# A minibinder on the strands of a DUF3127 protein

The binder covers a surface made mostly of β-strands on a bacterial DUF3127 domain-containing protein. Aromatic side chains lie among charged and polar ones, with a few loop residues completing the site.

Target sequence: MSLSIKGTLKTVLDTESGTSKAGNEWKKQSFILDTGSQYNPEICFQLFGDEKIQLLKEYNEGDQIEVSFNLSSREYNGRYFHNVDAWRIEKLNESKTNINESEIPQFNSSNNEEDDLPF

Starting sequence of the 68-residue helical minibinder: RYSIAEIAAYPNFTEEEFLEAAEDAVEMAREYGFEEYAEIFRDLRRRGDQEGFTWFIRGFANEVALAQ

Backbone model:
Amino acid sequence: MSLSIKGTLKTVLDTESGTSKAGNEWKKQSFILDTGSQYNPEICFQLFGDEKIQLLKEYNEGDQIEVSFNLSSREYNGRYFHNVDAWRIEKLNESKTNINESEIPQFNSSNNEEDDLPF
Amino acid sequence: RYSIAEIAAYPNFTEEEFLEAAEDAVEMAREYGFEEYAEIFRDLRRRGDQEGFTWFIRGFANEVALAQ
Repeated sequence: MSLSIKGTLKTVLDTESGTSKAGNEWKKQSFILDTGSQYNPEICFQLFGDEKIQLLKEYNEGDQIEVSFNLSSREYNGRYFHNVDAWRIEKLNESKTNINESEIPQFNSSNNEEDDLPF
Repeated sequence: RYSIAEIAAYPNFTEEEFLEAAEDAVEMAREYGFEEYAEIFRDLRRRGDQEGFTWFIRGFANEVALAQ
């Protein structure tokens, strides 16, 4: 339903930060995703503010991830410009079934913390 | 002067801050060779269109990051 793309987290660029003239803190961080495509495989995404930048802190370069994003366009003088805005990052493959589990077992409530329910 | 990252990350400029940031954005766009963005920022500044400026400056910031 939403737009997303899978790839390898190739480069995490340095966080840029500072304080505006009005005293408000700002932060920005970019990262490069390598989609594996034959031509132009890299996509640069930007994250603004602490909440969005936190999305990236759980991952390391080399991780296989899926990035969810919004795509929007605006026209100026007959030309279209496009923005790509990342809003979610998820780890691929390694999140699947590591049964070596260490963790699994059956029943460590695991299950639960998520919904107060049942199972 | 403002940096590209600061302008792109902080969308709530006062009117005075917006006028200064947009003028700085025109200069930076020209320095990077993005003449179309420079024209856009000058036009948005002249029209007082802060919302449009925020949208376009974020695209410009991403182009600059890709060009590294």

All structures here are modeled, so every effect on binding is a prediction, not a measurement.

At the start, binder helix 1 lies against target W26 and F48, and helix 3 meets target Y76, R79 and F81. Helix 4 crosses the strands from target R74 to C44. Each candidate alters the best binder so far, called the incumbent, and “position” always refers to the binder.

## The central helix and its flanks

The first candidate changes A to D at position 9 and E to Q at position 51, and predicted binding is greatly reduced. In helix 1, alanine touches target W26 and F48, whereas aspartate keeps only W26. In helix 4, glutamine gives up the glutamate's salt bridge to target R74. Either placing a charge beside aromatic rings or removing one beside arginine could be costly.

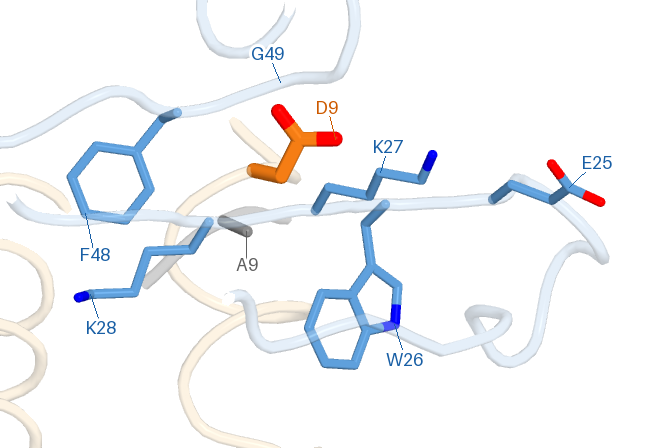
A to D at position 9, with the old side chain gray, the new one orange and target residues, including W26 and F48, blue. Each close-up shows one of several predicted models, with close polar atoms joined by dashes; the text follows the consensus of the predictions, so the two can differ.

With A to S at position 61, computed binding goes down. This helix 4 residue gains firmer contact with target K28, but binder R58 loses its backbone hydrogen bond to target Q46, and binder N62 lets go of target C44 while bonding to S30. The neighbors' losses may outweigh the gains.

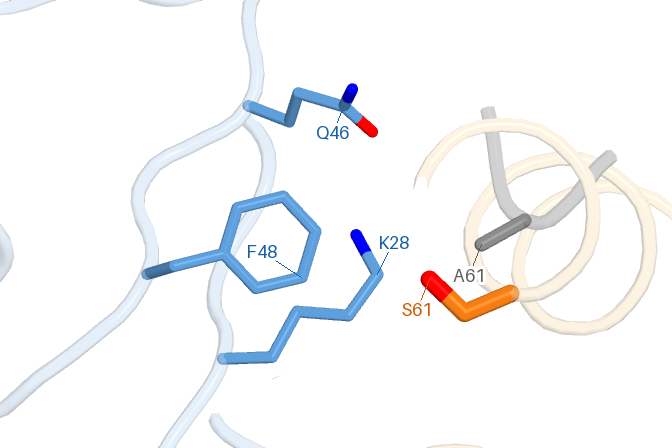
A to S at position 61, beside target K28, Q46 and F48.

Changing G to E at position 52 improves predicted binding. Glycine in helix 4 hardly reaches target R74, while glutamate forms a salt bridge with it. The charge pairing, perhaps helped by glutamate's greater preference for helices, appears to outweigh the loss of a backbone hydrogen bond between binder N62 and target Q46. This candidate becomes the incumbent.

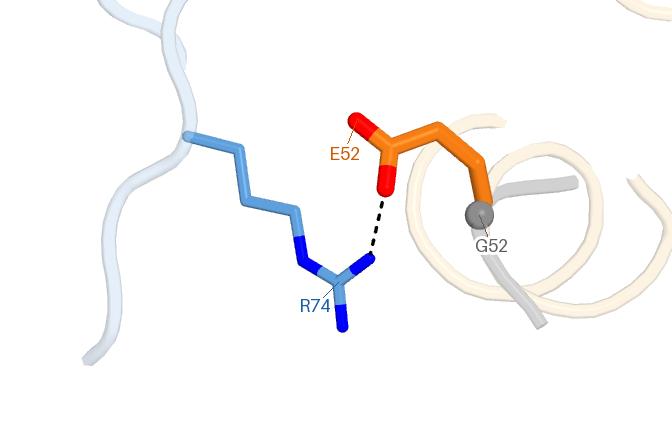
G to E at position 52, with target R74.

The next candidate combines A to S at position 5 with W to F at position 55, and it underperforms in silico. Serine in helix 1 gains a hydrogen bond to target E16 but loses alanine's contact with target K28. Phenylalanine in helix 4 covers the same target stretches as tryptophan, S72 to R74 and F81 to N83, but lacks the ring nitrogen to bond with S72. This comparison cannot separate the two effects.

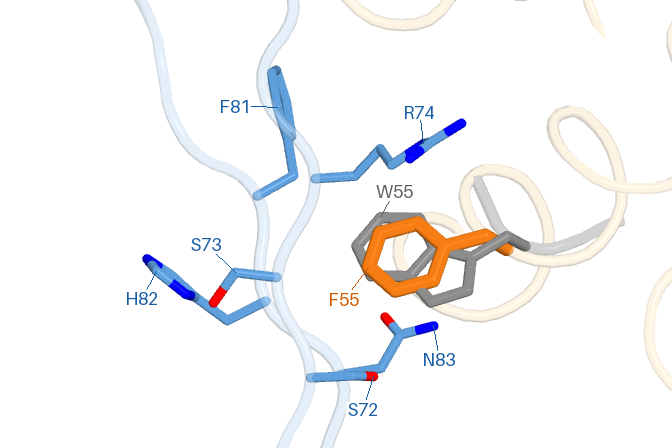
W to F at position 55, among target S72, R74, F81 and N83.

Predicted binding is stronger with I to P at position 40 and L to A at position 66. Proline in helix 3 stays against target Y76 but gives up F81. Alanine in helix 4 still reaches target C44, and binder N62 regains its backbone hydrogen bond to target Q46. These contacts do not clearly explain the gain, particularly as proline often strains a helix. Both changes are carried forward.

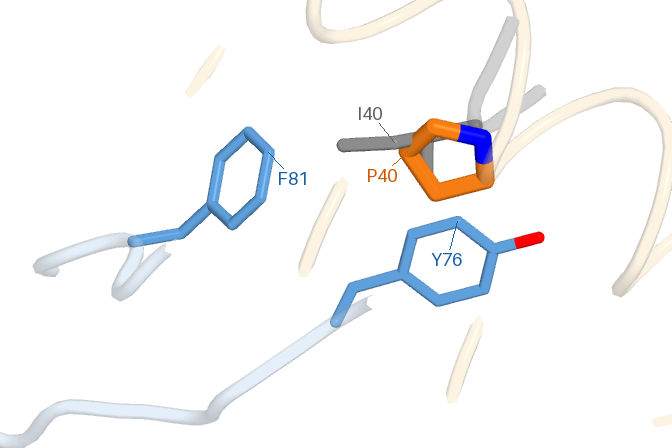
I to P at position 40, near target Y76 and F81.

## The surface around target W26, K28 and Q46

Changing E to T at position 6 and N to V at position 62 sends computed binding sharply down. In the incumbent, the helix 1 glutamate rests on target W26, and the helix 4 asparagine makes hydrogen bonds with target C44 and Q46. Valine has no polar side chain to offer, which may matter, but the candidate cannot be placed reliably on the target, so its contacts are unknown.

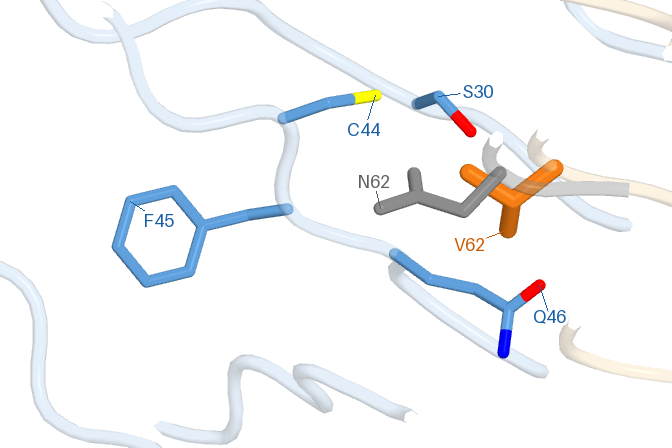
N to V at position 62, with target S30, C44 and Q46.

A candidate with A to M at position 5 and A to Y at position 9 underperforms badly in silico. Methionine keeps target W26 and K28 but loses E16, while tyrosine retains W26 and F48. Despite new contacts with target K21 and S30, binder A8 leaves target F48, and binder N62 loosens its hold on target C44 and Q46. The added bulk plausibly shifts how helix 1 sits.

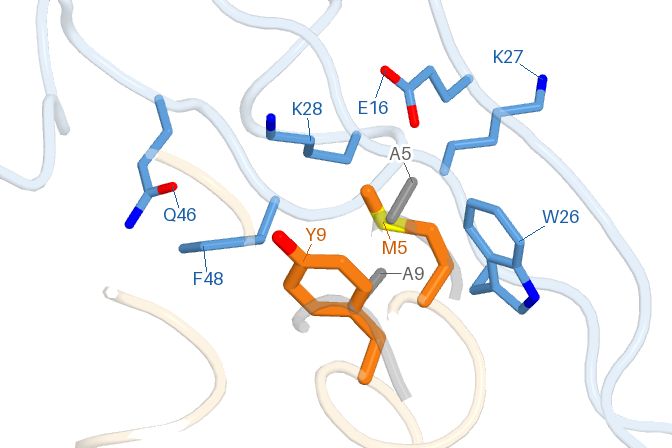
A to M at position 5 and A to Y at position 9, near target E16, W26, K28 and F48.

When T to N at position 54 accompanies A to S at position 61, computed binding goes up, and both changes enter the incumbent. Neither residue at position 54, in helix 4, touches the target consistently. Serine again meets target K28, and binder N62 bonds to target S30, while backbone hydrogen bonds to target Q46 are lost. Unlike in the earlier serine candidate, N62 keeps its hydrogen bond to target C44, although their packing is again lost. Serine's effect may therefore depend on position 54 or on the changes adopted in between.

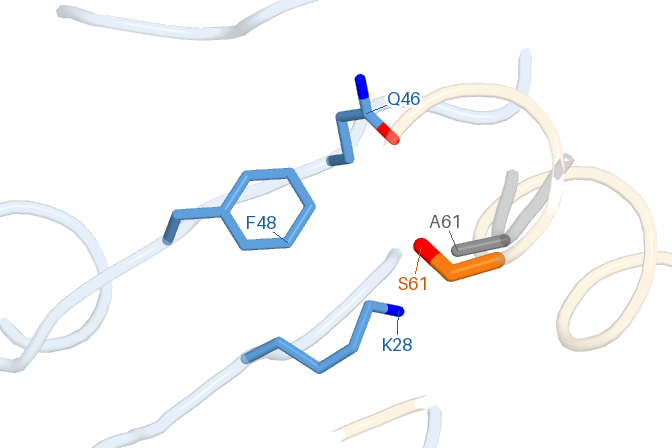
A to S at position 61, with target K28, Q46 and F48.

Predicted binding is much weaker after E to R at position 36 and S to V at position 61. Position 36, in helix 3, still touches target R79 and F81, but now brings a positive charge toward that arginine. Valine still meets target K28, though its branched side chain is less suited to a helix. Binder A5 also loses target K28, and binder Y10 loses target W26. Either change could be responsible.

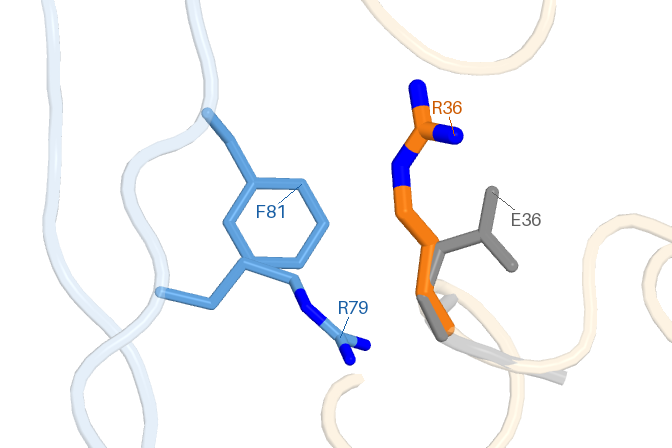
E to R at position 36, beside target R79 and F81.

Pairing Y to H at position 2 with A to L at position 9 greatly reduces predicted binding. In the opening loop, tyrosine only grazes target K21, and histidine has no lasting contact. Leucine adds target K27 and K28 to alanine's partners, but binder Y10, in the loop after helix 1, loses target W26 and its hydrogen bond to N24. The larger side chain seems to gain contacts at its neighbor's expense.

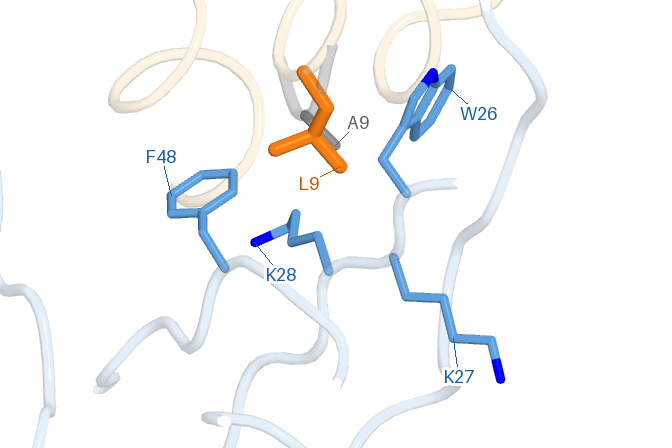
A to L at position 9, among target W26, K27, K28 and F48.

Computed binding falls steeply with A to W at position 65. Alanine, late in helix 4, lightly brushes target L13, K28 and S30. Tryptophan settles against L13, and contacts with target K21 appear elsewhere, but binder A5, Y10 and A66 lose target K28, W26 and C44, respectively. The large ring probably fits only by displacing the binder.

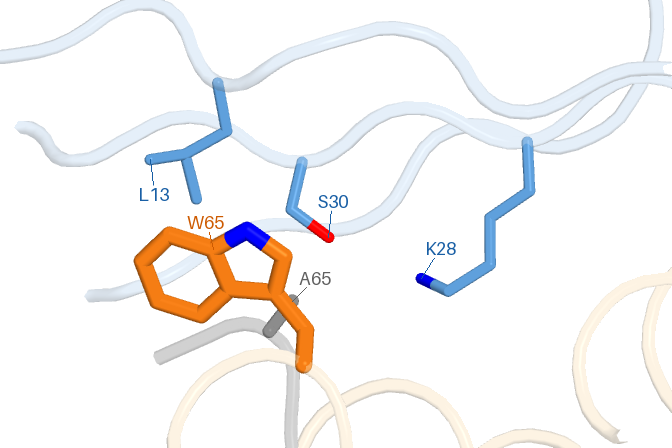
A to W at position 65, near target L13, K28 and S30.

On its own, A to L at position 9 makes predicted binding much weaker. Leucine again reaches target K27 and K28, and binder S61 gains a hydrogen bond to K28. However, binder A8 leaves target F48, and binder Y10 again parts from target N24. Leucine is thus enough for a large loss without any change at position 2, supporting the inference that position 9 has little spare room.

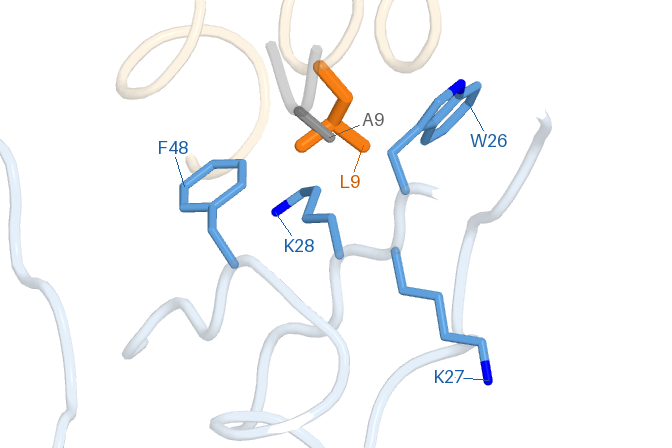
A to L at position 9, with target W26, K27, K28 and F48.

## The strands bearing target R74 and R79, and the helix 1 side

The candidate carrying Y to L at position 2 and E to D at position 36 underperforms in silico. Leucine loses the faint contact with target K21. Aspartate keeps target R79 and F81 and forms a salt bridge with R79, while binder A5 slips off target K28. The contacts give no clear cause, but show that a candidate can gain a salt bridge and still fall behind.

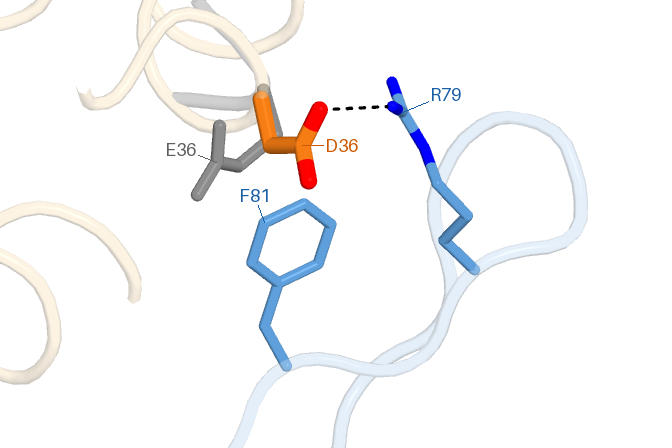
E to D at position 36, beside target R79 and F81.

With A to G at position 5 and E to R at position 52, predicted binding is sharply reduced. Lacking alanine's methyl group, glycine only skims target E16, W26 and K28, and binder Y10 also loses W26. Arginine replaces the salt bridge to target R74 with a nearby like charge. Poorer packing and electrostatic repulsion may both contribute.

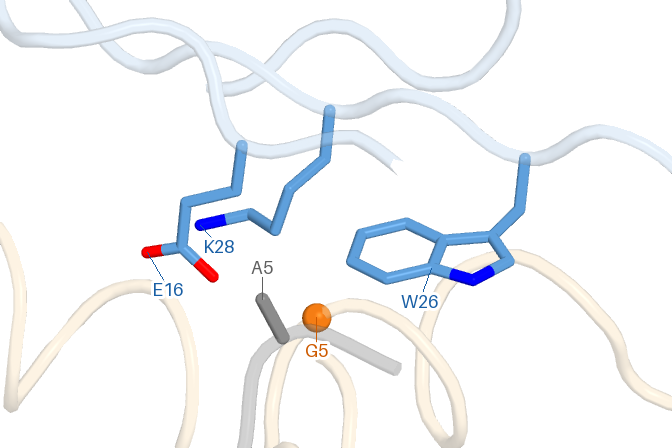
A to G at position 5, near target E16, W26 and K28.

Computed binding goes far down for Y to D at position 2 together with S to E at position 61. Aspartate finds no regular partner where tyrosine brushes target K21. Glutamate touches target K28, as serine does, but forms no salt bridge despite the opposite charges. Binder Y10 loses target N24 and W26, suggesting that the loop after helix 1 is disturbed.

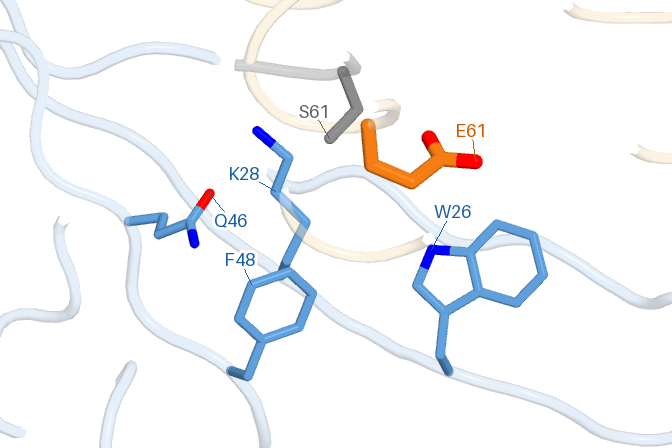
S to E at position 61, among target W26, K28, Q46 and F48.

Made alone, W to F at position 55 leaves predicted binding essentially unchanged, and the incumbent keeps tryptophan. Phenylalanine preserves the broad packing and the backbone hydrogen bond to target N83, so the missing bond to target S72 appears dispensable. This points toward serine at position 5 as the liability in the earlier pair, although the incumbent has since changed.

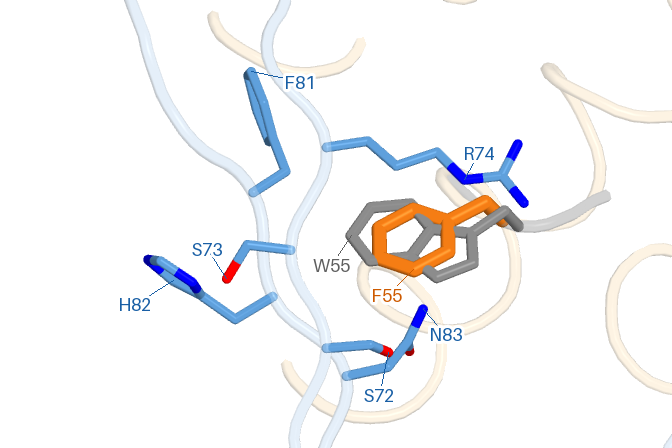
W to F at position 55, with target S72, R74, F81 and N83.

A candidate with P to I at position 40 and E to F at position 52 underperforms by a wide margin in silico. Isoleucine recovers contact with target F81. Phenylalanine lies against target R74 but cannot form glutamate's salt bridge, and binder W55 and F56 lose packing against target S72 and R74, respectively. Lost charge pairing and crowding are plausible causes, though the removal of proline may share the cost.

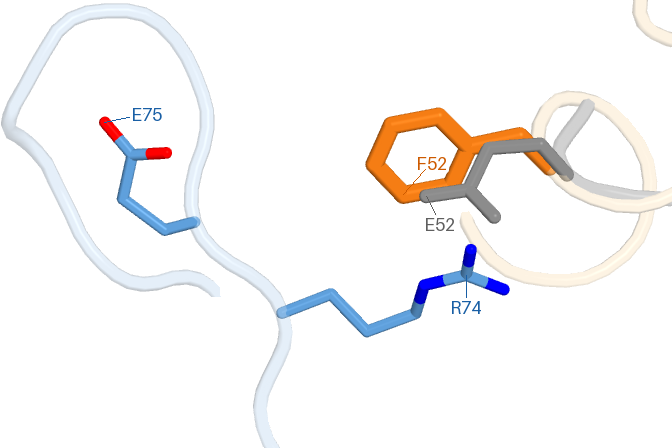
E to F at position 52, beside target R74 and E75.

Changing F to I at position 56 and R to V at position 58 makes predicted binding far weaker. In the incumbent's helix 4, phenylalanine touches target R74, Y76 and F81, while arginine lies on target F48 and forms a salt bridge with D85. The candidate yields no dependable bound arrangement. Smaller, branched side chains presumably cannot replace the ring and the long charged arm.

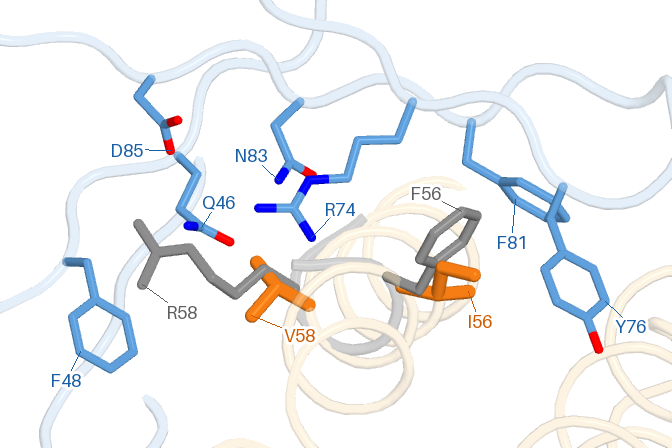
F to I at position 56 and R to V at position 58, with target F48, R74, Y76, F81 and D85.

Predicted binding is greatly reduced by A to N at position 5 combined with E to G at position 52. Asparagine makes hydrogen bonds to target E16 and K28, but binder Y10 loses packing against target S20 and W26. Glycine gives up the salt bridge to target R74, undoing an earlier gain and probably explaining part of the drop. New backbone hydrogen bonds to target Q46 and K28 do not compensate.

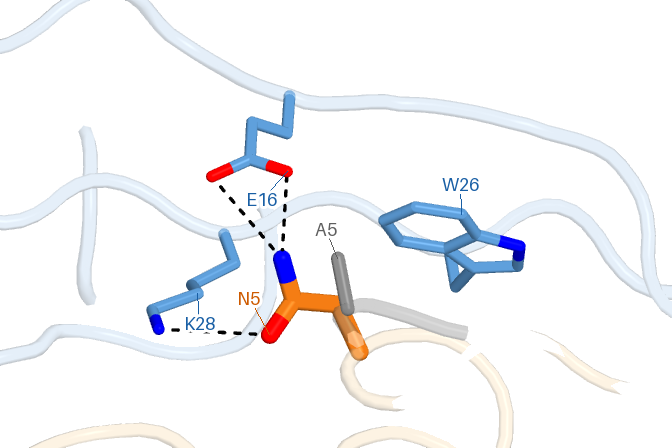
A to N at position 5, near target E16, W26 and K28.

## The interface as a whole

The best design carries G to E at position 52, I to P at position 40, L to A at position 66, T to N at position 54 and A to S at position 61. Its predicted binding is much stronger than that of the start, and its interface is modeled with confidence.

Final sequence: RYSIAEIAAYPNFTEEEFLEAAEDAVEMAREYGFEEYAEPFRDLRRRGDQEEFNWFIRGFSNEVAAAQ

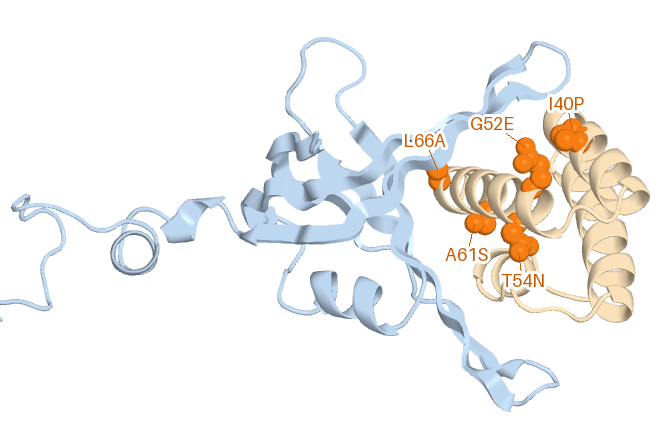
The final complex, with the target pale blue, the binder pale orange and side chains that differ from the start as orange spheres.

The predictions favor a helix 4 that presents acidic side chains to target R74 from positions 51 and 52, with the clearest evidence for glutamate at 52. Position 55 suits an aromatic ring, either tryptophan or phenylalanine. Binder F56, R58 and N62 appear worth preserving for aromatic packing, charge pairing and hydrogen bonding, respectively, although the evidence comes only from paired changes.

On helix 1, the predictions favor alanine at position 9 and, less certainly, at position 5, close against target W26 and with binder Y10 free to reach target N24. Helix 3 fares best with glutamate at position 36 and proline at 40, but neither is tested alone, and serine at position 61 is supported only alongside the other retained changes. The features to avoid are bulk at positions 9 and 65 and, probably, positive charge facing target R74 or R79. On this surface, a new contact that displaces established ones often comes with weaker predicted binding.